# Side-chain changes in a minibinder against an aminoacyl tRNA synthase complex protein

The target is an aminoacyl tRNA synthase complex protein.

Target sequence: MRIIKAIRNAKRLEKENAELRKAIEEALQDLQDTECPLGVRALSASIRLERALEKDSEELQLNRIQKK

Starting binder sequence: DIEEIIRKVARPLAALATASGGEAQSLAFKIISEILMLIRSIIRDANRNSSRDEPRPRSIFKIVITVLKKLRDFLEKLQ

This is the structural model for those sequences.
């Protein structure tokens, strides 16, 4: 049970890390797209980063409930 | 103004270098939140100001890109 909990936590952190890096990479692509005006690039990037924060917040809440 | 913005993102970035596990995750979220505030500032300036490229929004834009790249590189090292 303790080993399973440790493995589950490691997989969760790995998944969260990968999702954050993906969101950051996509936001960077948006910000560096010279075909779009600065405001459009900023808006698109903000949406990607906001989604990533919202997703991770939900997962953290679920983990807190499960812990106690 | 620009100096203050740089300090606001530099502190959590520096703390990130010594953080591990859940601390690193919390710092990453804080940095992304600060970046979002900067991005919203760019959007507000672009909407209020015409298509003229002002120096302030471009400076903030460069800071956002730099910090996001540093955060990405750090998260990659945590793997």
């Amino acid at each position: 049970m303790r080993i399973i909990k440790a493995i589950r936590n490691a997989k969760r952190l790995e998944k969260e890390n990968a999702e954050l890096r993906k969101a950051i990479e996509e936001a960077l692509q948006d910000l560096q797209d010279t075909e779009c005006p600065l405001g459009v690039r900023a808006l698109s990037a903000s949406i990607r980063l906001e989604r990533a924060l919202e997703k991770d917040s939900e997962e953290l809440q679920l983990n807190r409930i499960q812990k106690k | 103004d620009i100096e203050e913005i740089i300090r606001k993102v530099a502190r959590p970035l520096a703390a990130l270098a010594t953080a591990s596990g859940g601390e690193a995750q919390s710092l990453a979220f804080k940095i992304i939140s600060e970046i979002l505030m900067l991005i919203r500032s760019i959007i507000r300036d672009a909407n209020r100001n015409s298509s003229r490229d002002e120096p302030r929004p471009r400076s903030i834009f460069k800071i956002v890109i730099t910090v996001l790249k540093k955060l990405r590189d750090f998260l990659e090292k945590l793997q």

All structures and outcomes described here are computed predictions, and none has been checked by experiment.

## Round 1

Two changes are made in the binder's third helix: isoleucine 65 to leucine and glutamate 76 to glutamine. Ile65 rests against target Leu28 and Leu31, and Glu76 against target Arg21.

Predicted affinity is essentially unchanged, and the starting design remains the running best. Leu65 keeps target Leu31 but trades Leu28 for Gln32, while Gln76 still lies against Arg21. Both replacements preserve size, which probably limits their effect.

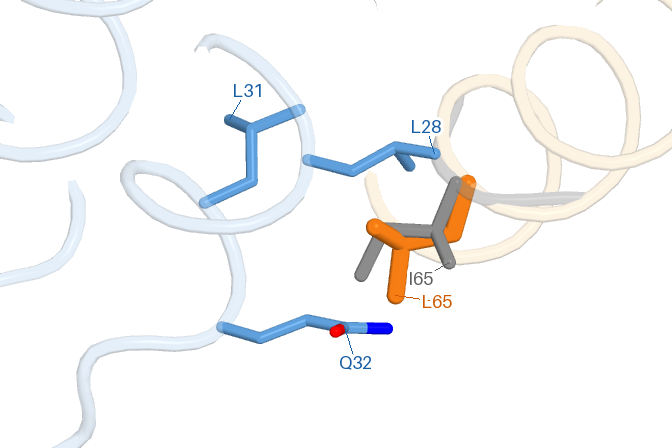
Isoleucine 65 to leucine beside target Leu28, Leu31 and Gln32, with the old side chain gray, the new one orange and target residues blue. In every panel, a dashed line is a polar contact in that particular model; the description keeps to bonds found in a majority of the models.

## Round 2

The binder changes are isoleucine 5 to threonine, arginine 40 to histidine and proline 55 to arginine. Only Arg40, in the second helix, engages the target steadily, through a salt bridge to Glu50.

The calculation shows no clear preference, so the running best stands. His40 hydrogen-bonds to target Glu50, and the other two positions stay off the interface. A hydrogen bond may be an adequate substitute for the charge pair.

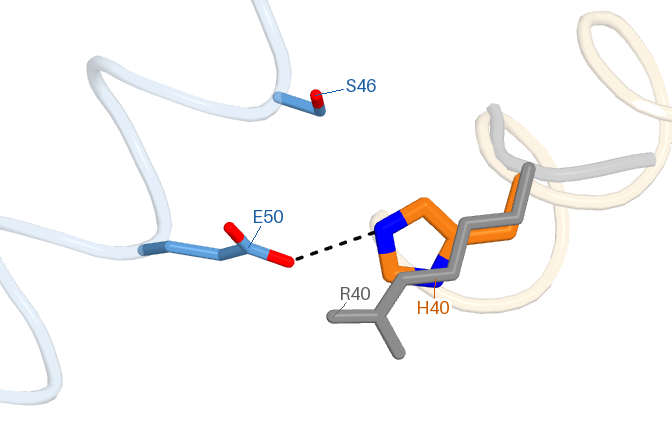
Arginine 40 to histidine, with target Ser46 and Glu50.

## Round 3

This round changes binder glutamine 25 to asparagine, leucine 71 to glutamate and leucine 75 to isoleucine. Gln25 grazes target Leu13, Glu16, Asn17 and Leu20. Leu71 contacts target Ile24, while Leu75 lies against Asn17, Leu20 and Arg21 and makes a backbone hydrogen bond to Asn17.

Predicted affinity falls sharply, and the changes are discarded. The binder cannot be placed reliably, so its new contacts are unknown. Burying a charge against target Ile24 is a plausible cause, although the other changes may contribute.

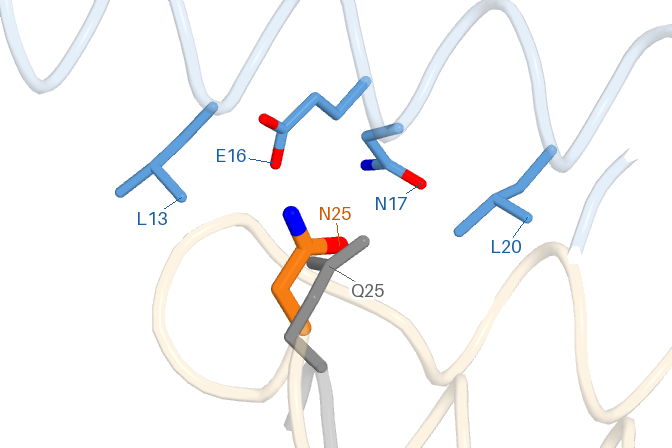
Glutamine 25 to asparagine, with target Leu13, Glu16, Asn17 and Leu20.

## Round 4

Binder isoleucine 39 to leucine is paired with phenylalanine 74 to glutamine. Ile39, in the second helix, touches target Ala42 and Ser46; Phe74 has no lasting target contact.

Predicted affinity rises, and this variant becomes the running best. Leu39 keeps both partners and adds target Ala45, while Gln74 stays clear of the target. Leucine branches farther from the backbone and may fit better over these small residues, but its effect cannot be separated from that of Gln74.

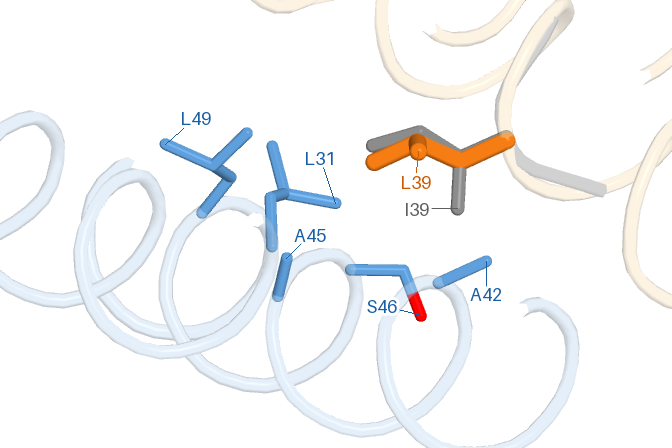
Isoleucine 39 to leucine, with target Leu31, Ala42, Ala45, Ser46 and Leu49.

## Round 5

The binder changes are glycine 22 to alanine and leucine 71 to asparagine. Gly22 only brushes target Leu13, and Leu71 sits against target Ile24.

The pair is strongly disfavored by the calculation and is dropped. The binder shifts position: Asn71 has no steady target partner, and binder Phe61 and Ile65 lose target Leu31. Ala22 still brushes Leu13. As in round 3, position 71 has become polar, suggesting that its leucine helps seat the third helix or stabilize the binder's fold.

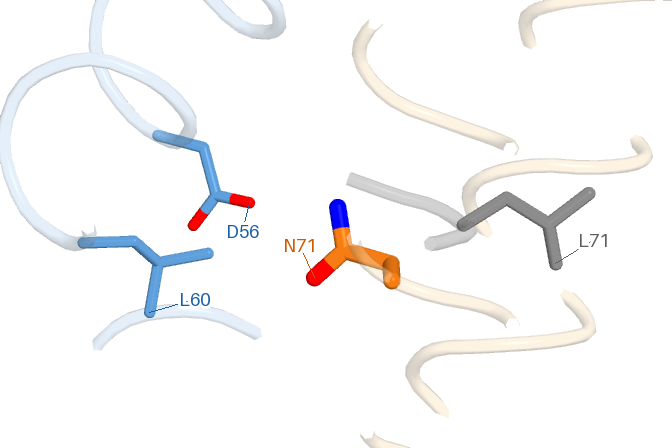
Leucine 71 to asparagine, with the old binder laid onto the new pose and target Asp56 and Leu60 drawn.

## Round 6

Two changes fall in the binder's second helix: glycine 22 to aspartate and phenylalanine 29 to tyrosine. Gly22 lies at the edge of target Leu13, and Phe29 contacts target Leu20, Leu53 and Asp56.

The pair is expected to enhance affinity and is carried into the running best. Asp22 forms a salt bridge with target Arg12 and rests on Leu13. Tyr29 keeps the leucine contacts and hydrogen-bonds to target Glu16 and Asp56, while binder Gln25 loses its bond to Glu16. Tyrosine plausibly suits this greasy patch with an acidic rim, though either change could supply the gain.

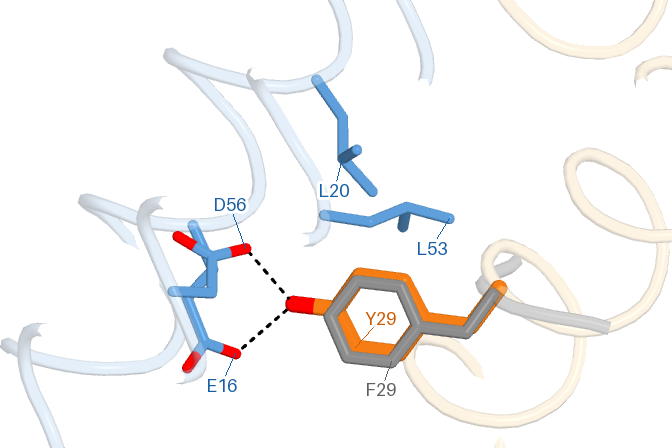
Phenylalanine 29 to tyrosine, with target Glu16, Leu20, Leu53 and Asp56.

## Round 7

Here the binder changes are phenylalanine 61 to aspartate and glutamine 79 to glutamate. Phe61, in the third helix, covers target Leu31, Leu38 and Arg41. The terminal Gln79 lightly touches target Asn17 and Arg21.

Predicted affinity decreases, and neither change is kept. Asp61 retains only target Leu38. Glu79 gains a salt bridge to target Arg21 but approaches the like-charged Glu14. Lost hydrophobic cover, charge repulsion or both probably outweigh the new ion pair.

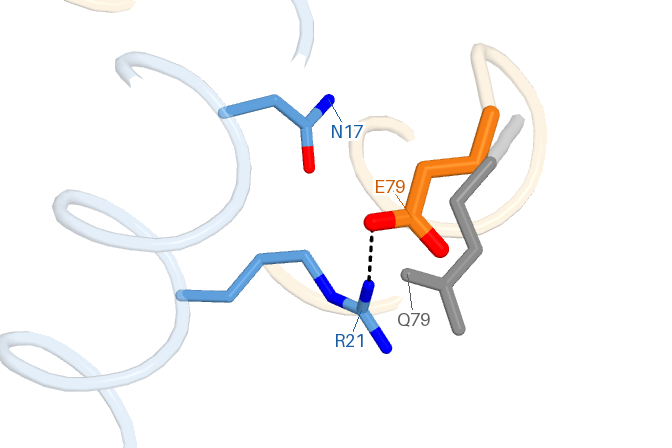
Glutamine 79 to glutamate, with target Asn17 and Arg21.

## Round 8

This round changes binder tyrosine 29 to lysine and leucine 36 to isoleucine. Tyr29 bonds to target Glu16 and Asp56 and contacts Leu20 and Leu53. Leu36 lies on target Ser46, Leu49 and Glu50.

Predicted affinity holds about level, leaving the running best in place. Lys29 gives up target Glu16 and Leu20 but keeps Leu53 and forms a salt bridge with Asp56; Ile36 loses Ser46. Lysine's aliphatic stem and charged tip may offer another way to match this mixed surface.

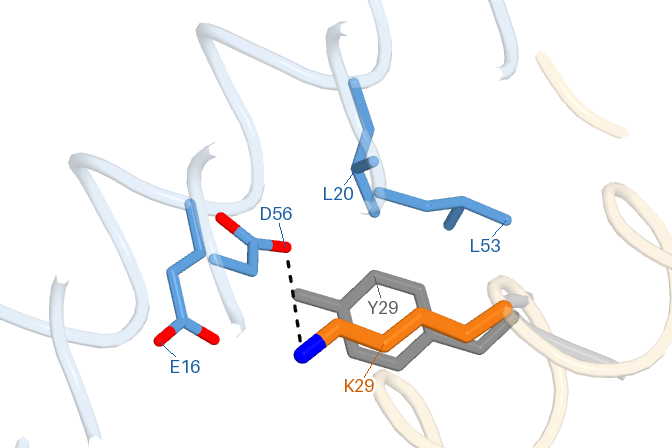
Tyrosine 29 to lysine, with target Glu16, Leu20, Leu53 and Asp56.

## Round 9

The binder changes are leucine 39 to lysine, alanine 46 to leucine and leucine 68 to asparagine. Leu39 contacts target Ala42, Ala45 and Ser46, Ala46 skims target Gly39, and Leu68 rests on target Ile24 and Leu28.

The combination is expected to reduce affinity greatly and is rejected. No dependable binding pose emerges. A buried charge at position 39 or crowding at 46 could be responsible, and the contribution of Asn68 is unresolved.

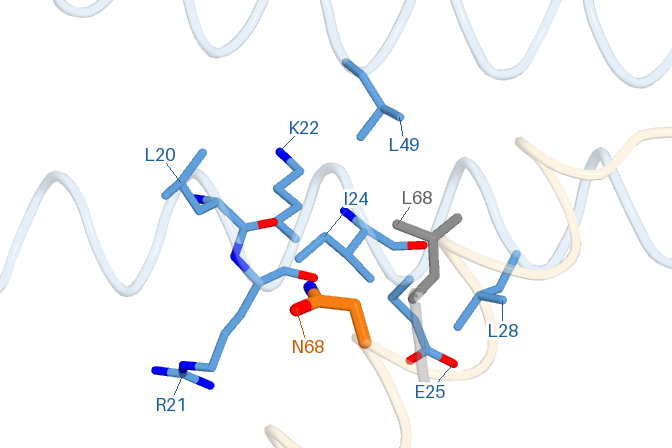
Leucine 68 to asparagine, with the variant laid onto the earlier pose near target Leu20, Arg21, Ile24, Glu25, Leu28 and Leu49.

## Round 10

Binder arginine 72 to tryptophan accompanies glutamine 79 to isoleucine. Arg72, in the third helix, forms a salt bridge with target Glu25, and Gln79 grazes target Asn17 and Arg21.

Predicted affinity falls steeply, so the running best is retained. Trp72 lies against target Arg21 and Glu25 without the charge pairing, and Ile79 only skims Glu14 and Asn17. Both changes put hydrophobic groups on a polar stretch of the target, a likely mismatch.

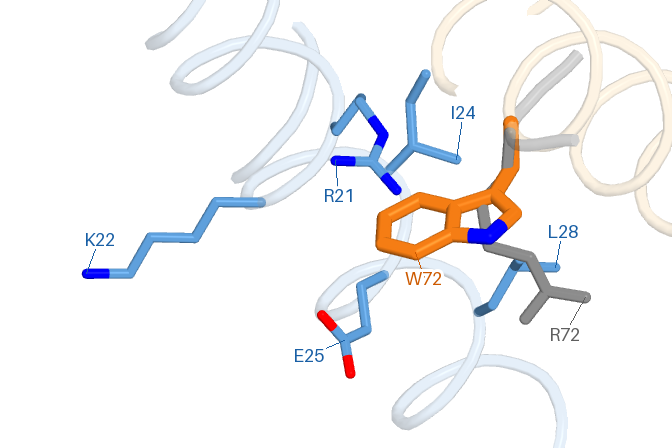
Arginine 72 to tryptophan, with target Arg21, Lys22, Ile24, Glu25 and Leu28.

## Round 11

The binder changes are leucine 39 to phenylalanine, isoleucine 42 to phenylalanine and leucine 68 to phenylalanine. Leu39 touches target Ala42, Ala45 and Ser46, Ile42 touches Ala42, and Leu68 touches Ile24 and Leu28.

The calculation strongly disfavors this set, which is not carried forward. Phe39 reaches target Leu31 but loses Ala45 and Ser46, Phe42 adds Leu38 and Gly39, and Phe68 adds Leu31 and Leu49. Elsewhere, binder Ile32 and Leu75 lose target Leu20, and binder Tyr29 loses its bond to Glu16. The rings may together overfill the interface, loosening its other end.

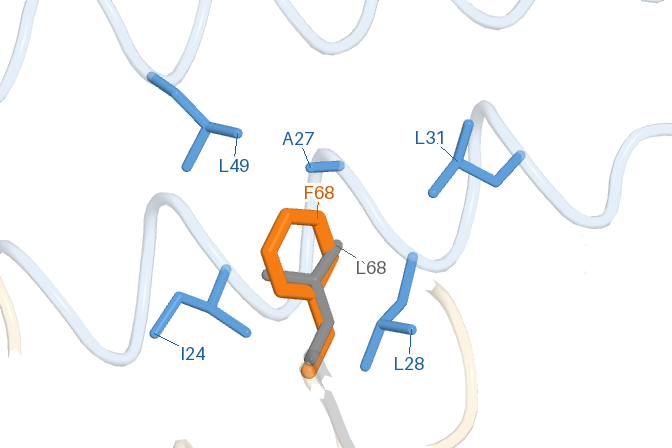
Leucine 68 to phenylalanine, with target Ile24, Ala27, Leu28, Leu31 and Leu49.

## Round 12

This round changes binder glutamine 25 to methionine, proline 57 to alanine and phenylalanine 61 to leucine. Gln25 contacts target Leu13, Pro57 has no steady target partner, and Phe61 covers target Leu31, Leu38 and Arg41.

Predicted affinity increases, and all three changes enter the running best. Met25 spreads over target Leu13, Glu16 and Asn17, Ala57 brushes Leu38, and Leu61 keeps Leu31 and Leu38. Binder Ile32 also gains target Ile24 and Leu49, and binder Leu39 gains Leu31. The helices may be settling more closely, though no single change can be credited.

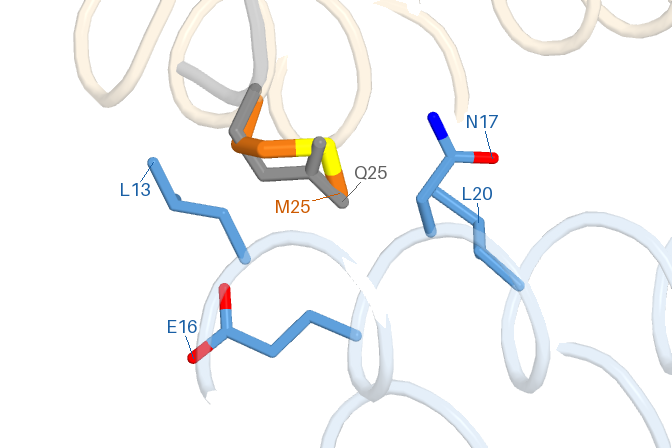
Glutamine 25 to methionine, with target Leu13, Glu16, Asn17 and Leu20.

## Round 13

The binder changes are isoleucine 43 to leucine and leucine 68 to glutamine. Ile43 lies against target Ala42 and Leu43, and Leu68 against target Ile24 and Leu28.

There is little difference in predicted affinity, and the running best stays. Leu43 of the binder adds target Gly39, while Gln68 keeps only Leu28. Position 68 can evidently accept a polar residue in this setting, so polarity there is unlikely to explain round 9 alone.

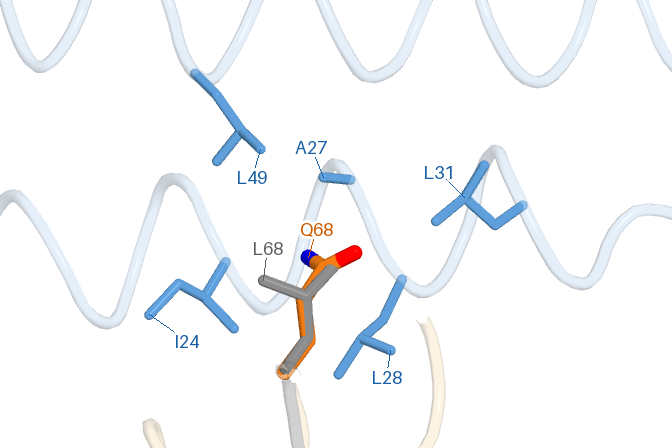
Leucine 68 to glutamine, with target Ile24, Ala27, Leu28, Leu31 and Leu49.

## Round 14

Binder leucine 61 to tyrosine is combined with lysine 69 to threonine. Leu61 contacts target Leu31 and Leu38, and Lys69 leans on target Leu28.

The pair is neither favored nor disfavored by the calculation and is set aside. Tyr61 keeps both leucines and hydrogen-bonds to target Arg41 and the Leu31 backbone. Thr69 hardly reaches Leu28, and binder Leu39 loses Leu31. The new bonds may merely offset the lost packing.

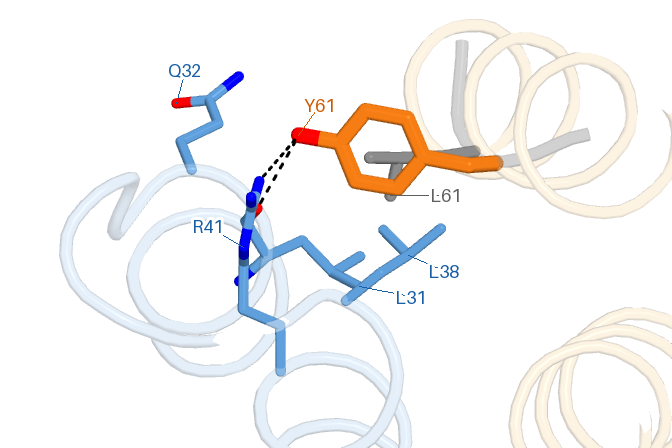
Leucine 61 to tyrosine, with target Leu31, Gln32, Leu38 and Arg41.

## Round 15

This round changes binder isoleucine 43 to threonine and lysine 69 to isoleucine. Ile43 touches target Ala42 and Leu43; Lys69 touches target Leu28.

Predicted affinity stays much the same, as does the running best. Thr43 makes only glancing contact with target Gly39, Ala42 and Leu43, and Ile69 preserves the Leu28 contact. Both positions appear to be permissive edges of the interface.

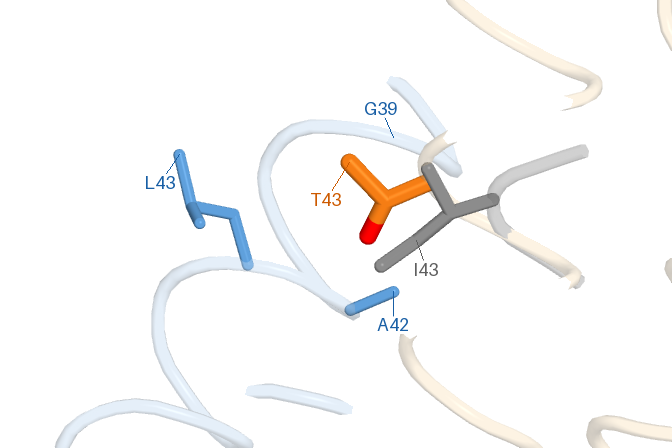
Isoleucine 43 to threonine, with target Gly39, Ala42 and Leu43.

## Round 16

The binder changes are isoleucine 32 to phenylalanine and isoleucine 43 to glutamine. Ile32 sits among target Leu20, Ile24, Leu49 and Leu53, and Ile43 against target Ala42 and Leu43.

No appreciable effect on affinity is expected, and neither change is adopted. Phe32 keeps the same partners and adds target Ala23, while Gln43 keeps its own and hydrogen-bonds to Ser46. The pocket seems to have room for a ring without rewarding it.

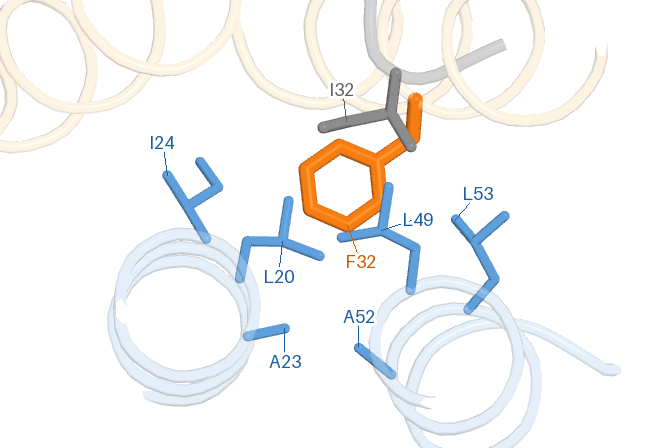
Isoleucine 32 to phenylalanine, with target Leu20, Ala23, Ile24, Leu49, Ala52 and Leu53.

## Round 17

Binder leucine 36 to valine is paired with leucine 39 to asparagine. Leu36 contacts target Ser46, Leu49 and Glu50, and Leu39 contacts target Leu31, Ala42, Ala45 and Ser46.

Predicted affinity is about unchanged, and the running best is kept. Val36 touches only target Glu50, while Asn39 keeps Ala42 and hydrogen-bonds to Ser46. That bond may compensate in part, but the contacts do not fully explain why so much lost packing is tolerated.

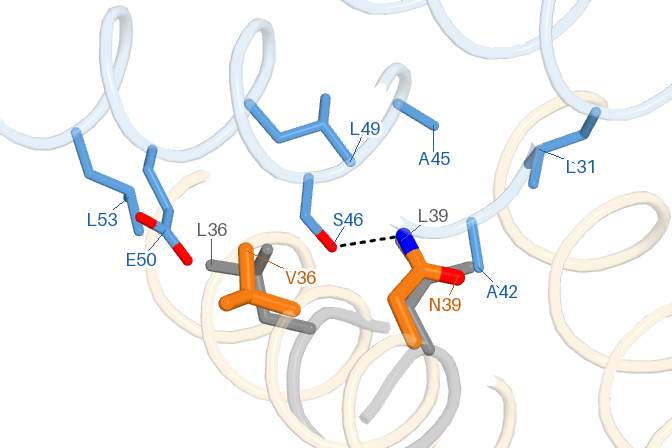
Leucine 39 to asparagine and leucine 36 to valine, with target Leu31, Ala42, Ala45, Ser46, Leu49, Glu50 and Leu53.

## The final design and the target's preferences

The overall best is the round 12 design, which also carries the changes from rounds 4 and 6. Its predicted affinity is far higher than that of the starting design, and its interface is modelled with confidence.

Final binder sequence: DIEEIIRKVARPLAALATASGDEAMSLAYKIISEILMLLRSIIRDANRNSSRDEPRARSILKIVITVLKKLRDQLEKLQ

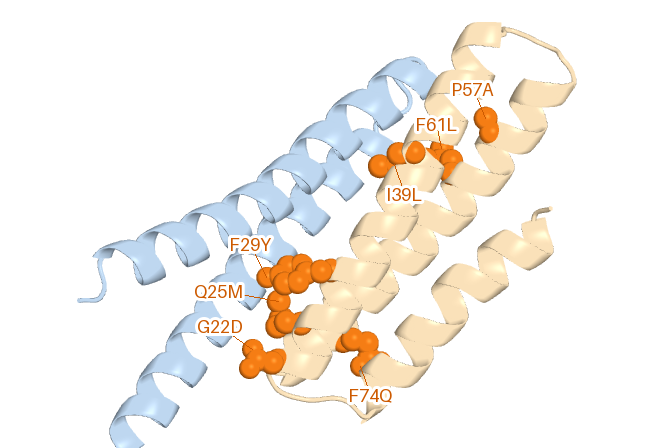
The final complex, with the target pale blue, the binder pale orange and side chains that differ from the start as orange spheres.

The predictions favor mostly medium-sized hydrophobic residues along the binder's second and third helices. Binder Ile32 fills the patch formed by target Leu20, Ile24, Leu49 and Leu53, and Leu39 covers target Ala42 and Ala45. Binder Leu61, Ile65 and Leu68 follow target Leu38, Leu31 and Leu28, while Leu71 and Leu75 meet target Ile24 and Leu20. Leucine is the safest choice at 71, and position 61 accepts leucine or an aromatic ring.

Around this core, the calculation favors matching the target's charges: binder Asp22 with target Arg12, Arg72 with Glu25, and a hydrogen-bond donor at 40 with Glu50. Tyrosine or lysine at 29 suits the boundary between target Leu53 and Asp56, and Met25 covers target Leu13. Binder positions 36, 43 and 69 tolerate variation, and 39 and 68 can accept asparagine and glutamine, respectively.

The predictions argue against polar residues at binder position 71, charges at 39 or 61, hydrophobic replacements at 72 and 79, and several new rings in the core at once. Each of these appears only alongside other changes, so individual blame remains an inference. Added contacts alone do not ensure higher predicted affinity.